A binder for this site has to cover a hydrophobic patch of methionine, leucine and alanine while accommodating the charges around its rim, where aspartate and glutamate alternate with arginine. The patch is mostly helical and belongs to a DUF4143 domain-containing protein from Mobiluncus mulieris; the sequence used may be a single domain of it. The binder is a 93-residue minibinder. All structures and binding outcomes here are computer predictions, not measurements.

Target sequence: MLLRDALLGHRASNTGHDLENMVFLELLRREYQVSSAETPKGEIDFYAQRGEETRYIQVALSALEPDTLTRELRSFQALPTGSNCVLITMDRLLLDTGAIPQLNAAEFLAGAELPF

Starting binder: MSEFEKPVKRFEKALKSLKKSLEEDEKEAEDALDLLIIYLIFLKRYAKSPEELEELIEKLGDNYYDVIELIAKKRGEDPETIIKEIDKVLAKV

The two are predicted to dock like this:
Amino acid sequence: MLLRDALLGHRASNTGHDLENMVFLELLRREYQVSSAETPKGEIDFYAQRGEETRYIQVALSALEPDTLTRELRSFQALPTGSNCVLITMDRLLLDTGAIPQLNAAEFLAGAELPF
Amino acid sequence: MSEFEKPVKRFEKALKSLKKSLEEDEKEAEDALDLLIIYLIFLKRYAKSPEELEELIEKLGDNYYDVIELIAKKRGEDPETIIKEIDKVLAKV
Repeated sequence: MLLRDALLGHRASNTGHDLENMVFLELLRREYQVSSAETPKGEIDFYAQRGEETRYIQVALSALEPDTLTRELRSFQALPTGSNCVLITMDRLLLDTGAIPQLNAAEFLAGAELPF
Repeated sequence: MSEFEKPVKRFEKALKSLKKSLEEDEKEAEDALDLLIIYLIFLKRYAKSPEELEELIEKLGDNYYDVIELIAKKRGEDPETIIKEIDKVLAKV
């Protein structure tokens, strides 16, 4: 199914891309200005600004796998000290993210405020 | 640069994938419910009224209810319990 969808003229259907798009649209609905951010240690999915509020946001379906979690958090390491960072995933378990807040994607899309 | 499909078409594709994954025991009930809820929240934000949301959900057809039944089966619950959980979440959106 997945390979055939890609071959039949759709970009491969990817629930991860759908989640990123839903987060993007929800940020816009909340009146954030949204862009991506590139850093020496990787790209960050979203940089969200609203007034003086700023957030760097990574989105993934899951970061339960330690190597995946490490990759998602690595780009944040290149940011200035004091940058507001958020990891949004569908995971129900609290991950070892250190100082980086984790937010459940369903809770965010249902209306939960970004941390800070 | 690709365009987003209409929310209903995206959801229809996701429902077919969820149904297959649940039938093959490749996805846990809680993970499937979370995905279902995310697409429903997105569909609600696309809808211009509660009446339009009902119409859009009706367009999802049998696959929507089949997925709910499969989730309920894996949890050992009636499908109505799953529907009530969904309704509670959507009421807050």

The binder's second helix supplies most of the starting interface. Its L35, I38, Y39, I41 and F42 cover target M22, L25, M90, A106, L109 and A110. At the rim, binder R10, D34 and R45 form salt bridges with target D18, R92 and E26, respectively. Each round mutates the reference, meaning the best design so far, and is compared with it.

Round 1 makes R45->Y. The arginine pairs with target E26, lies against the like-charged target R29 and hydrogen bonds to the backbone of target L109. Computed binding goes down sharply, and the variant has no reliable placement on the target. Tyrosine removes any repulsion from R29, but that probably does not make up for losing a long, positively charged hydrogen-bond donor.

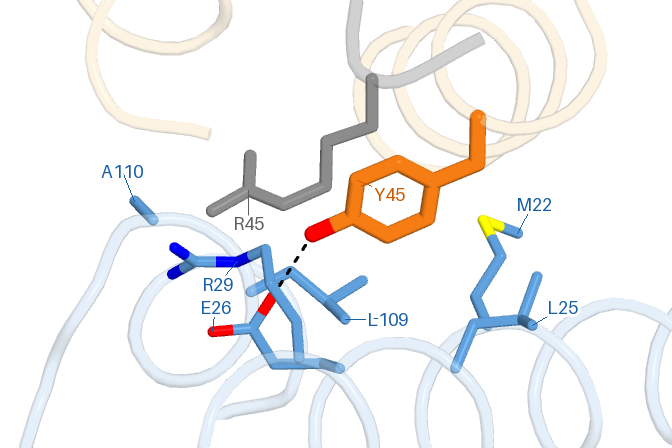
R45->Y near target E26, R29 and L109, with the old side chain in gray, the new one in orange and target residues in blue. Dashes in these pictures mark polar contacts in a single prediction; a bond that most other predictions lack is treated as absent in the text.

Round 2 combines D34->E/I38->M/R45->Q. Binder D34 pairs with target R92, I38 sits among target M22, M90, A106 and L109, and R45 pairs with target E26. The result is a large drop in computed binding, with the docking left uncertain. Each change looks mild, but together they lengthen an acid, unbranch a central side chain and remove a charge. The blame cannot be divided among them.

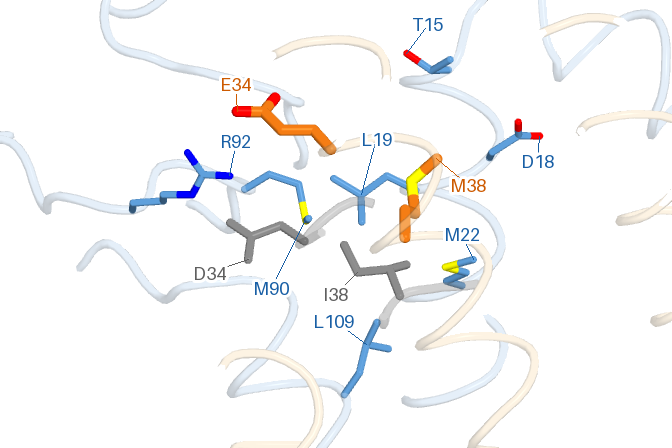
I38->M and D34->E, with target M22, M90, R92 and L109.

Round 3 tests F4->Y, on a binder loop residue that rests against target N21. Computed binding goes far down, and no trustworthy complex emerges. The contacts do not explain why one added hydroxyl next to a polar residue costs so much.

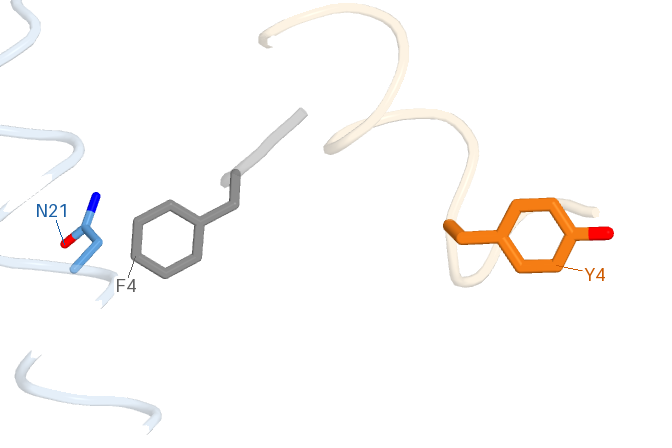
F4->Y beside target N21, with the two designs superimposed.

In round 4 the mutations are S17->I/Y39->I/V93->L. Binder S17 has no lasting target contact, Y39 hydrogen bonds to target D18 and lies over target M22, and V93 touches target A110. Computed binding falls steeply, and the binder's position becomes unclear. Losing the tyrosine's ring and hydrogen bond is a plausible cause, though this round does not isolate it.

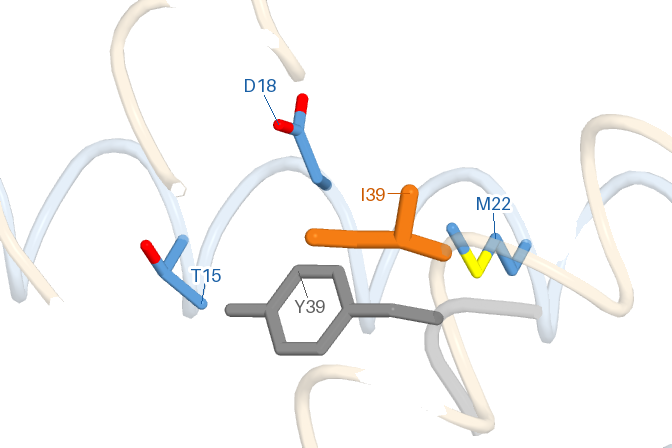
Y39->I, with target T15, D18 and M22.

Round 5 makes Y39->F alone, deleting the hydroxyl that bonds to target D18 and keeping the ring that covers target M22. Computed binding goes down by a wide margin, leaving no dependable structure of the complex. The ring alone appears insufficient, perhaps because a carboxylate covered by a binder needs a polar partner in place of water.

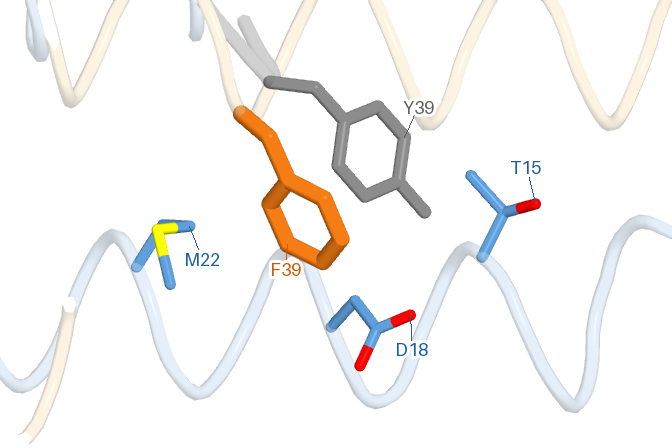
Y39->F, with target T15, D18 and M22.

Round 6 applies R10->F/D34->G/R45->L, replacing the binder's salt-bridge partners for target D18, R92 and E26. Computed binding drops heavily, and the model cannot place the variant with confidence. The rim charges lose their counterparts, and glycine may also loosen the second helix, so several causes are possible.

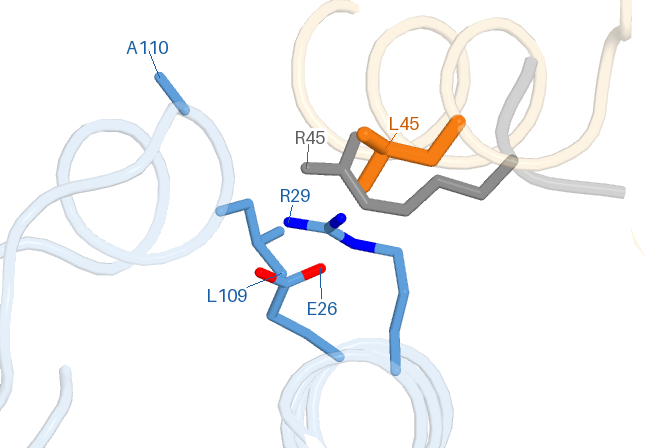
R45->L, with target E26, R29, L109 and A110.

Round 7 tries F4->A, removing the ring that rests against target N21. Computed binding goes up, and this variant becomes the reference. The alanine makes no lasting target contact, so the contact with N21 seems dispensable. With tyrosine faring badly and alanine well, bulk here may hinder the rest of the interface from settling, although the contacts do not show how.

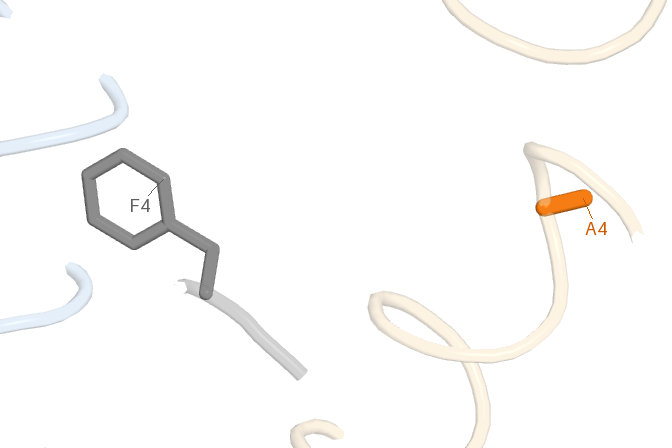
F4->A with the two designs superimposed and no target residue close enough to draw.

Round 8 pairs A14->M/I86->V, in the binder's first and fifth helices. Neither original residue has a steady contact with the target. There is a large rise in computed binding, and both mutations enter the reference. M14 only grazes target T15, V86 makes no steady contact, and binder R45 loses its hydrogen bond to the target L109 backbone. These contacts hardly account for the gain. Better packing within the binder is one possibility, and neither mutation can be credited alone.

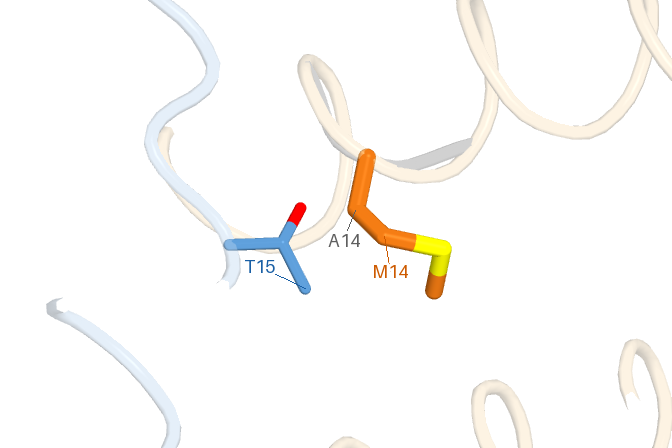
A14->M near target T15, with the two designs superimposed.

Round 9 makes F42->L/R45->E. Binder F42 covers target M22 and L25, while R45 lies against target R29, its salt bridge to target E26 not evident in this reference. Computed binding goes down greatly, with no convincing docked arrangement. Glutamate might pair with R29, but it also brings negative charge toward E26, and leucine covers less surface than phenylalanine. Either change could be responsible.

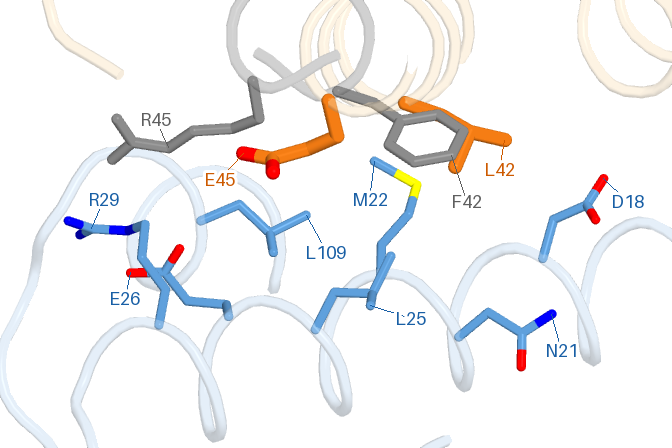
F42->L/R45->E, with target M22, L25, E26 and R29.

Round 10 tests E30->D/D34->M. Both binder acids meet target R92: E30 lies against it, and D34 forms the salt bridge while now also touching target A106. Computed binding falls a long way, and the pose is unresolved. Methionine cannot replace the charge pairing, which is a likely cause, but the shortened side chain at 30 may contribute.

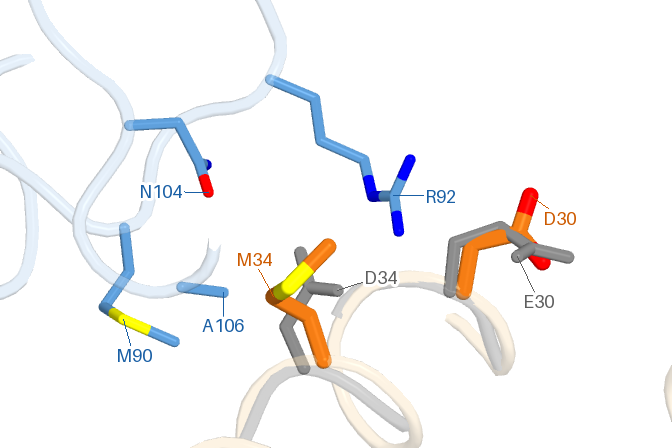
E30->D/D34->M near target M90, R92, N104 and A106, with the two designs superimposed.

Round 11 makes Y39->I by itself. In this reference the tyrosine touches target T15, D18 and M22 and hydrogen bonds to D18. A steep decline in computed binding follows, without a reliable pose. Isoleucine is shorter and cannot donate a side-chain hydrogen bond, which fits the explanation suggested for phenylalanine.

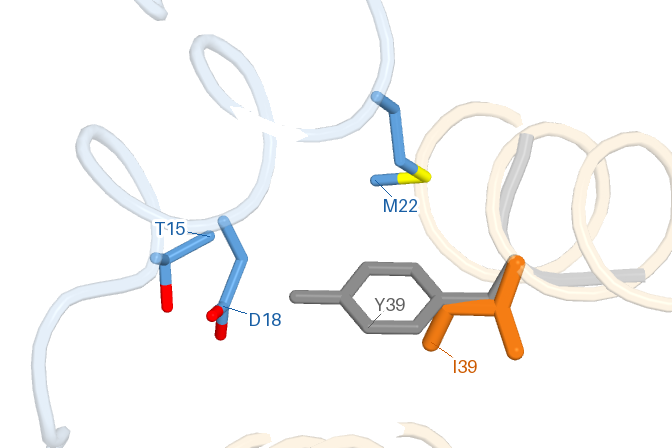
Y39->I, with target T15, D18 and M22.

Round 12 tries R10->L, on the first-helix arginine that forms a salt bridge with target D18. Computed binding goes down sharply, and where the binder sits is uncertain. Binder Y39 is still present, so the inference is that D18 needs a positive partner as well as the tyrosine's hydroxyl.

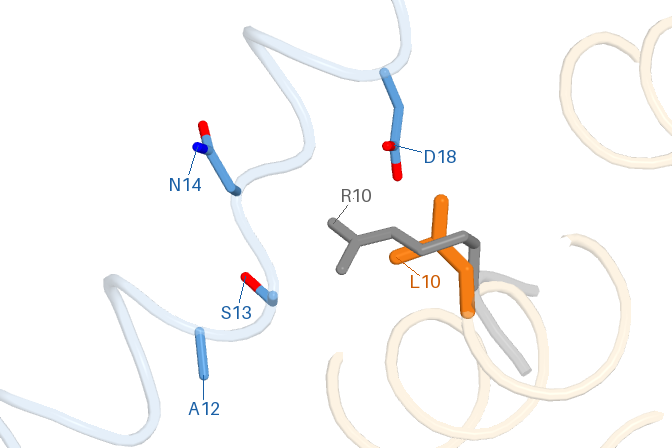
R10->L near target S13, N14 and D18, with the two designs superimposed.

Round 13 combines E30->L/L40->A/E80->K. Binder E30 lies against target R92, while L40 and E80 have no regular target contact. Computed binding goes up, and all three mutations are carried forward. L30 now meets target L61, A40 and K80 make no steady contact, and binder F42 loses touch with target L25. The leucine pair may extend the hydrophobic interface while binder D34 continues to satisfy target R92, but the gain belongs to the three mutations as a set.

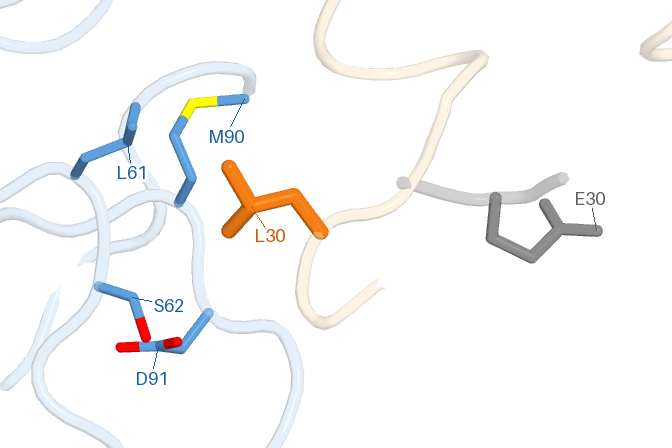
E30->L near target L61, S62, M90 and D91, with the two designs superimposed.

Round 14 makes R45->D. In the current reference the arginine again pairs with target E26 and lies against target R29. Computed binding drops by a large amount. D45 makes no lasting target contact, and binder F42 regaining target L25 does not compensate. Aspartate is probably too short to use R29 and has the wrong charge for E26. Neutral and acidic replacements alike have fared badly here, suggesting that arginine's reach and charge both help.

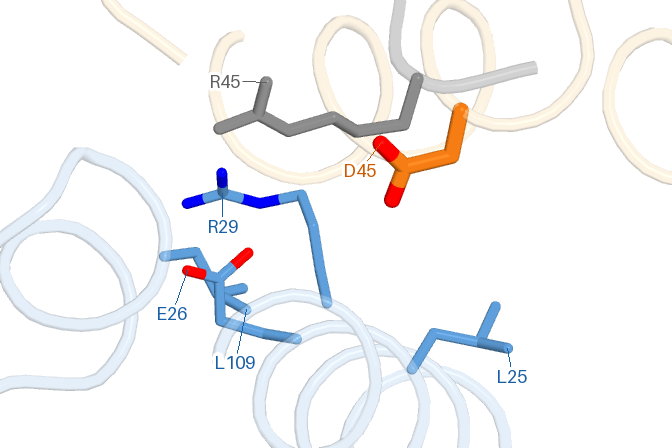
R45->D, with target L25, E26, R29 and L109.

Round 15 applies L35->F/Y39->L. Binder L35 rests on target M90, and Y39 covers target M22 while bonding to target D18. Computed binding goes far down, and no credible pose is found. The missing hydroxyl could be enough to explain this, so the round says little about phenylalanine at 35.

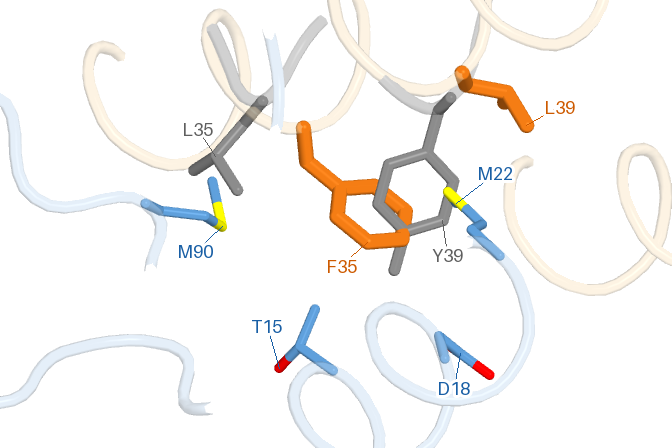
L35->F/Y39->L, with target T15, D18, M22 and M90.

Round 16 tests Y46->M, at a second-helix position with no steady target contact. Computed binding goes down, though more moderately. M46 makes no steady contact either, but its neighbors shift: binder F42 regains target L25, R45 regains its bond to the target L109 backbone, and D34 loses target A106. These changes do not clearly explain the decline; the tyrosine may support the helix from outside the interface.

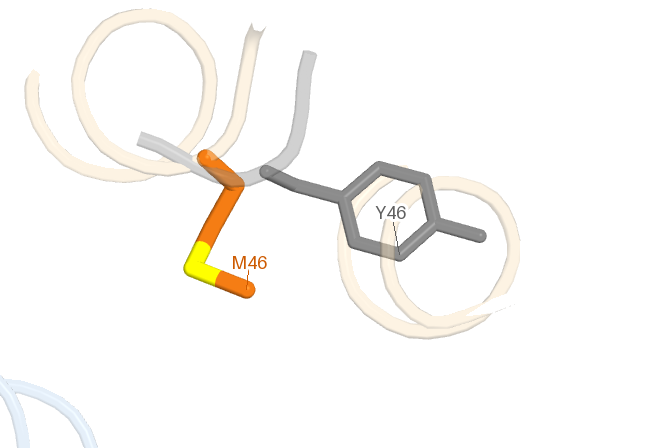
Y46->M, with no target residue close enough to draw.

Round 17 makes Y39->L alone, replacing the ring over target M22 and the hydroxyl bonded to target D18. The fall in computed binding is large, and the complex cannot be modelled reliably. Leucine suits a helix and a methionine neighbor, but like phenylalanine and isoleucine it offers D18 no hydrogen bond, the likely common cause.

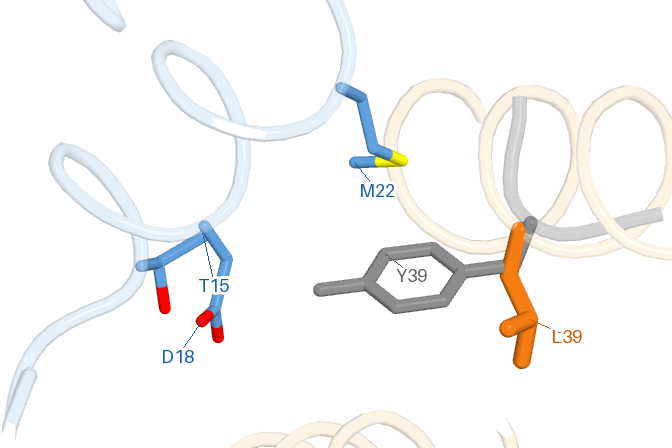
Y39->L, with target T15, D18 and M22.

Round 18 combines L30->A/I38->L/Y39->F. Binder L30 touches target L61, I38 sits among target M22, M90, A106 and L109, and Y39 bonds to target D18. Computed binding drops steeply, with the binder's placement in doubt. Y39->F alone caused a large drop in an earlier reference, so the other two mutations cannot be judged from this result.

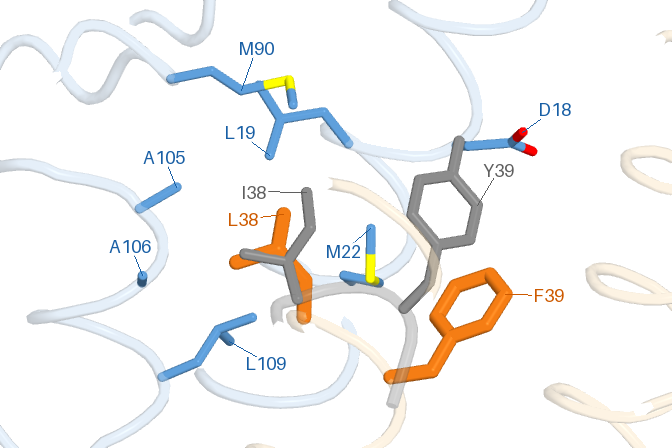
I38->L and Y39->F, with target D18, M22, M90, A106 and L109.

Round 19 tries S21->A, at a first-helix serine that has no regular contact with the target. Computed binding is essentially unchanged, and the reference stays as it is. The alanine makes no steady contact either, consistent with a position that tolerates either small side chain.

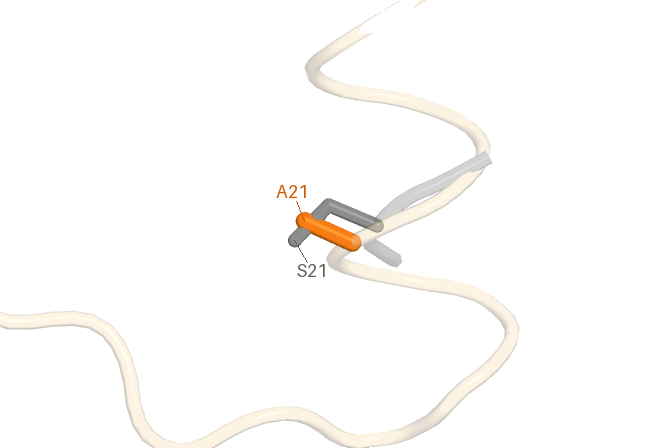
S21->A, with no target residue close enough to draw.

The best design overall is the one from round 13, carrying F4->A/A14->M/E30->L/L40->A/E80->K/I86->V. Its computed binding is far above that of the starting binder, and its interface is predicted with confidence.

Final binder: MSEAEKPVKRFEKMLKSLKKSLEEDEKEALDALDLLIIYAIFLKRYAKSPEELEELIEKLGDNYYDVIELIAKKRGEDPKTIIKEVDKVLAKV

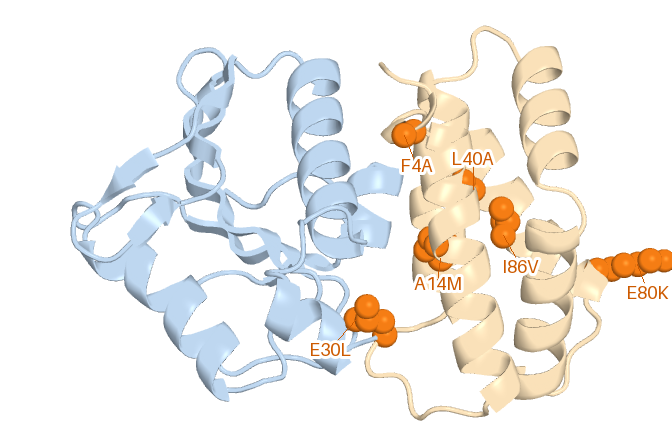
The final complex, with the target in pale blue, the binder in pale orange and side chains that differ from the start as orange spheres.

The predictions favor a helix that covers the hydrophobic patch with nonpolar side chains: binder I38 among target M22, M90, A106 and L109, L35 on target M90, I41 on target L109 and A110, and F42 on target M22. Binder V93 adds a contact with target A110, and L30 reaches target L61. None of these positions is tested alone, so their exact size requirements remain open.

The clearest preferences are polar. Target D18 is best served by both a tyrosine at binder position 39 and an arginine at 10. Arginine is also favored at 45, where it can reach target E26 despite the nearby R29. Aspartate at 34 is the favored partner for target R92, though that evidence comes only from combined mutations. Away from the main contacts, the predictions prefer a small residue at 4, tyrosine at 46, and the M14 and V86 pair. They argue against trading the rim's salt bridges or the Y39 hydroxyl for hydrophobic surface, and against an acid at binder position 45.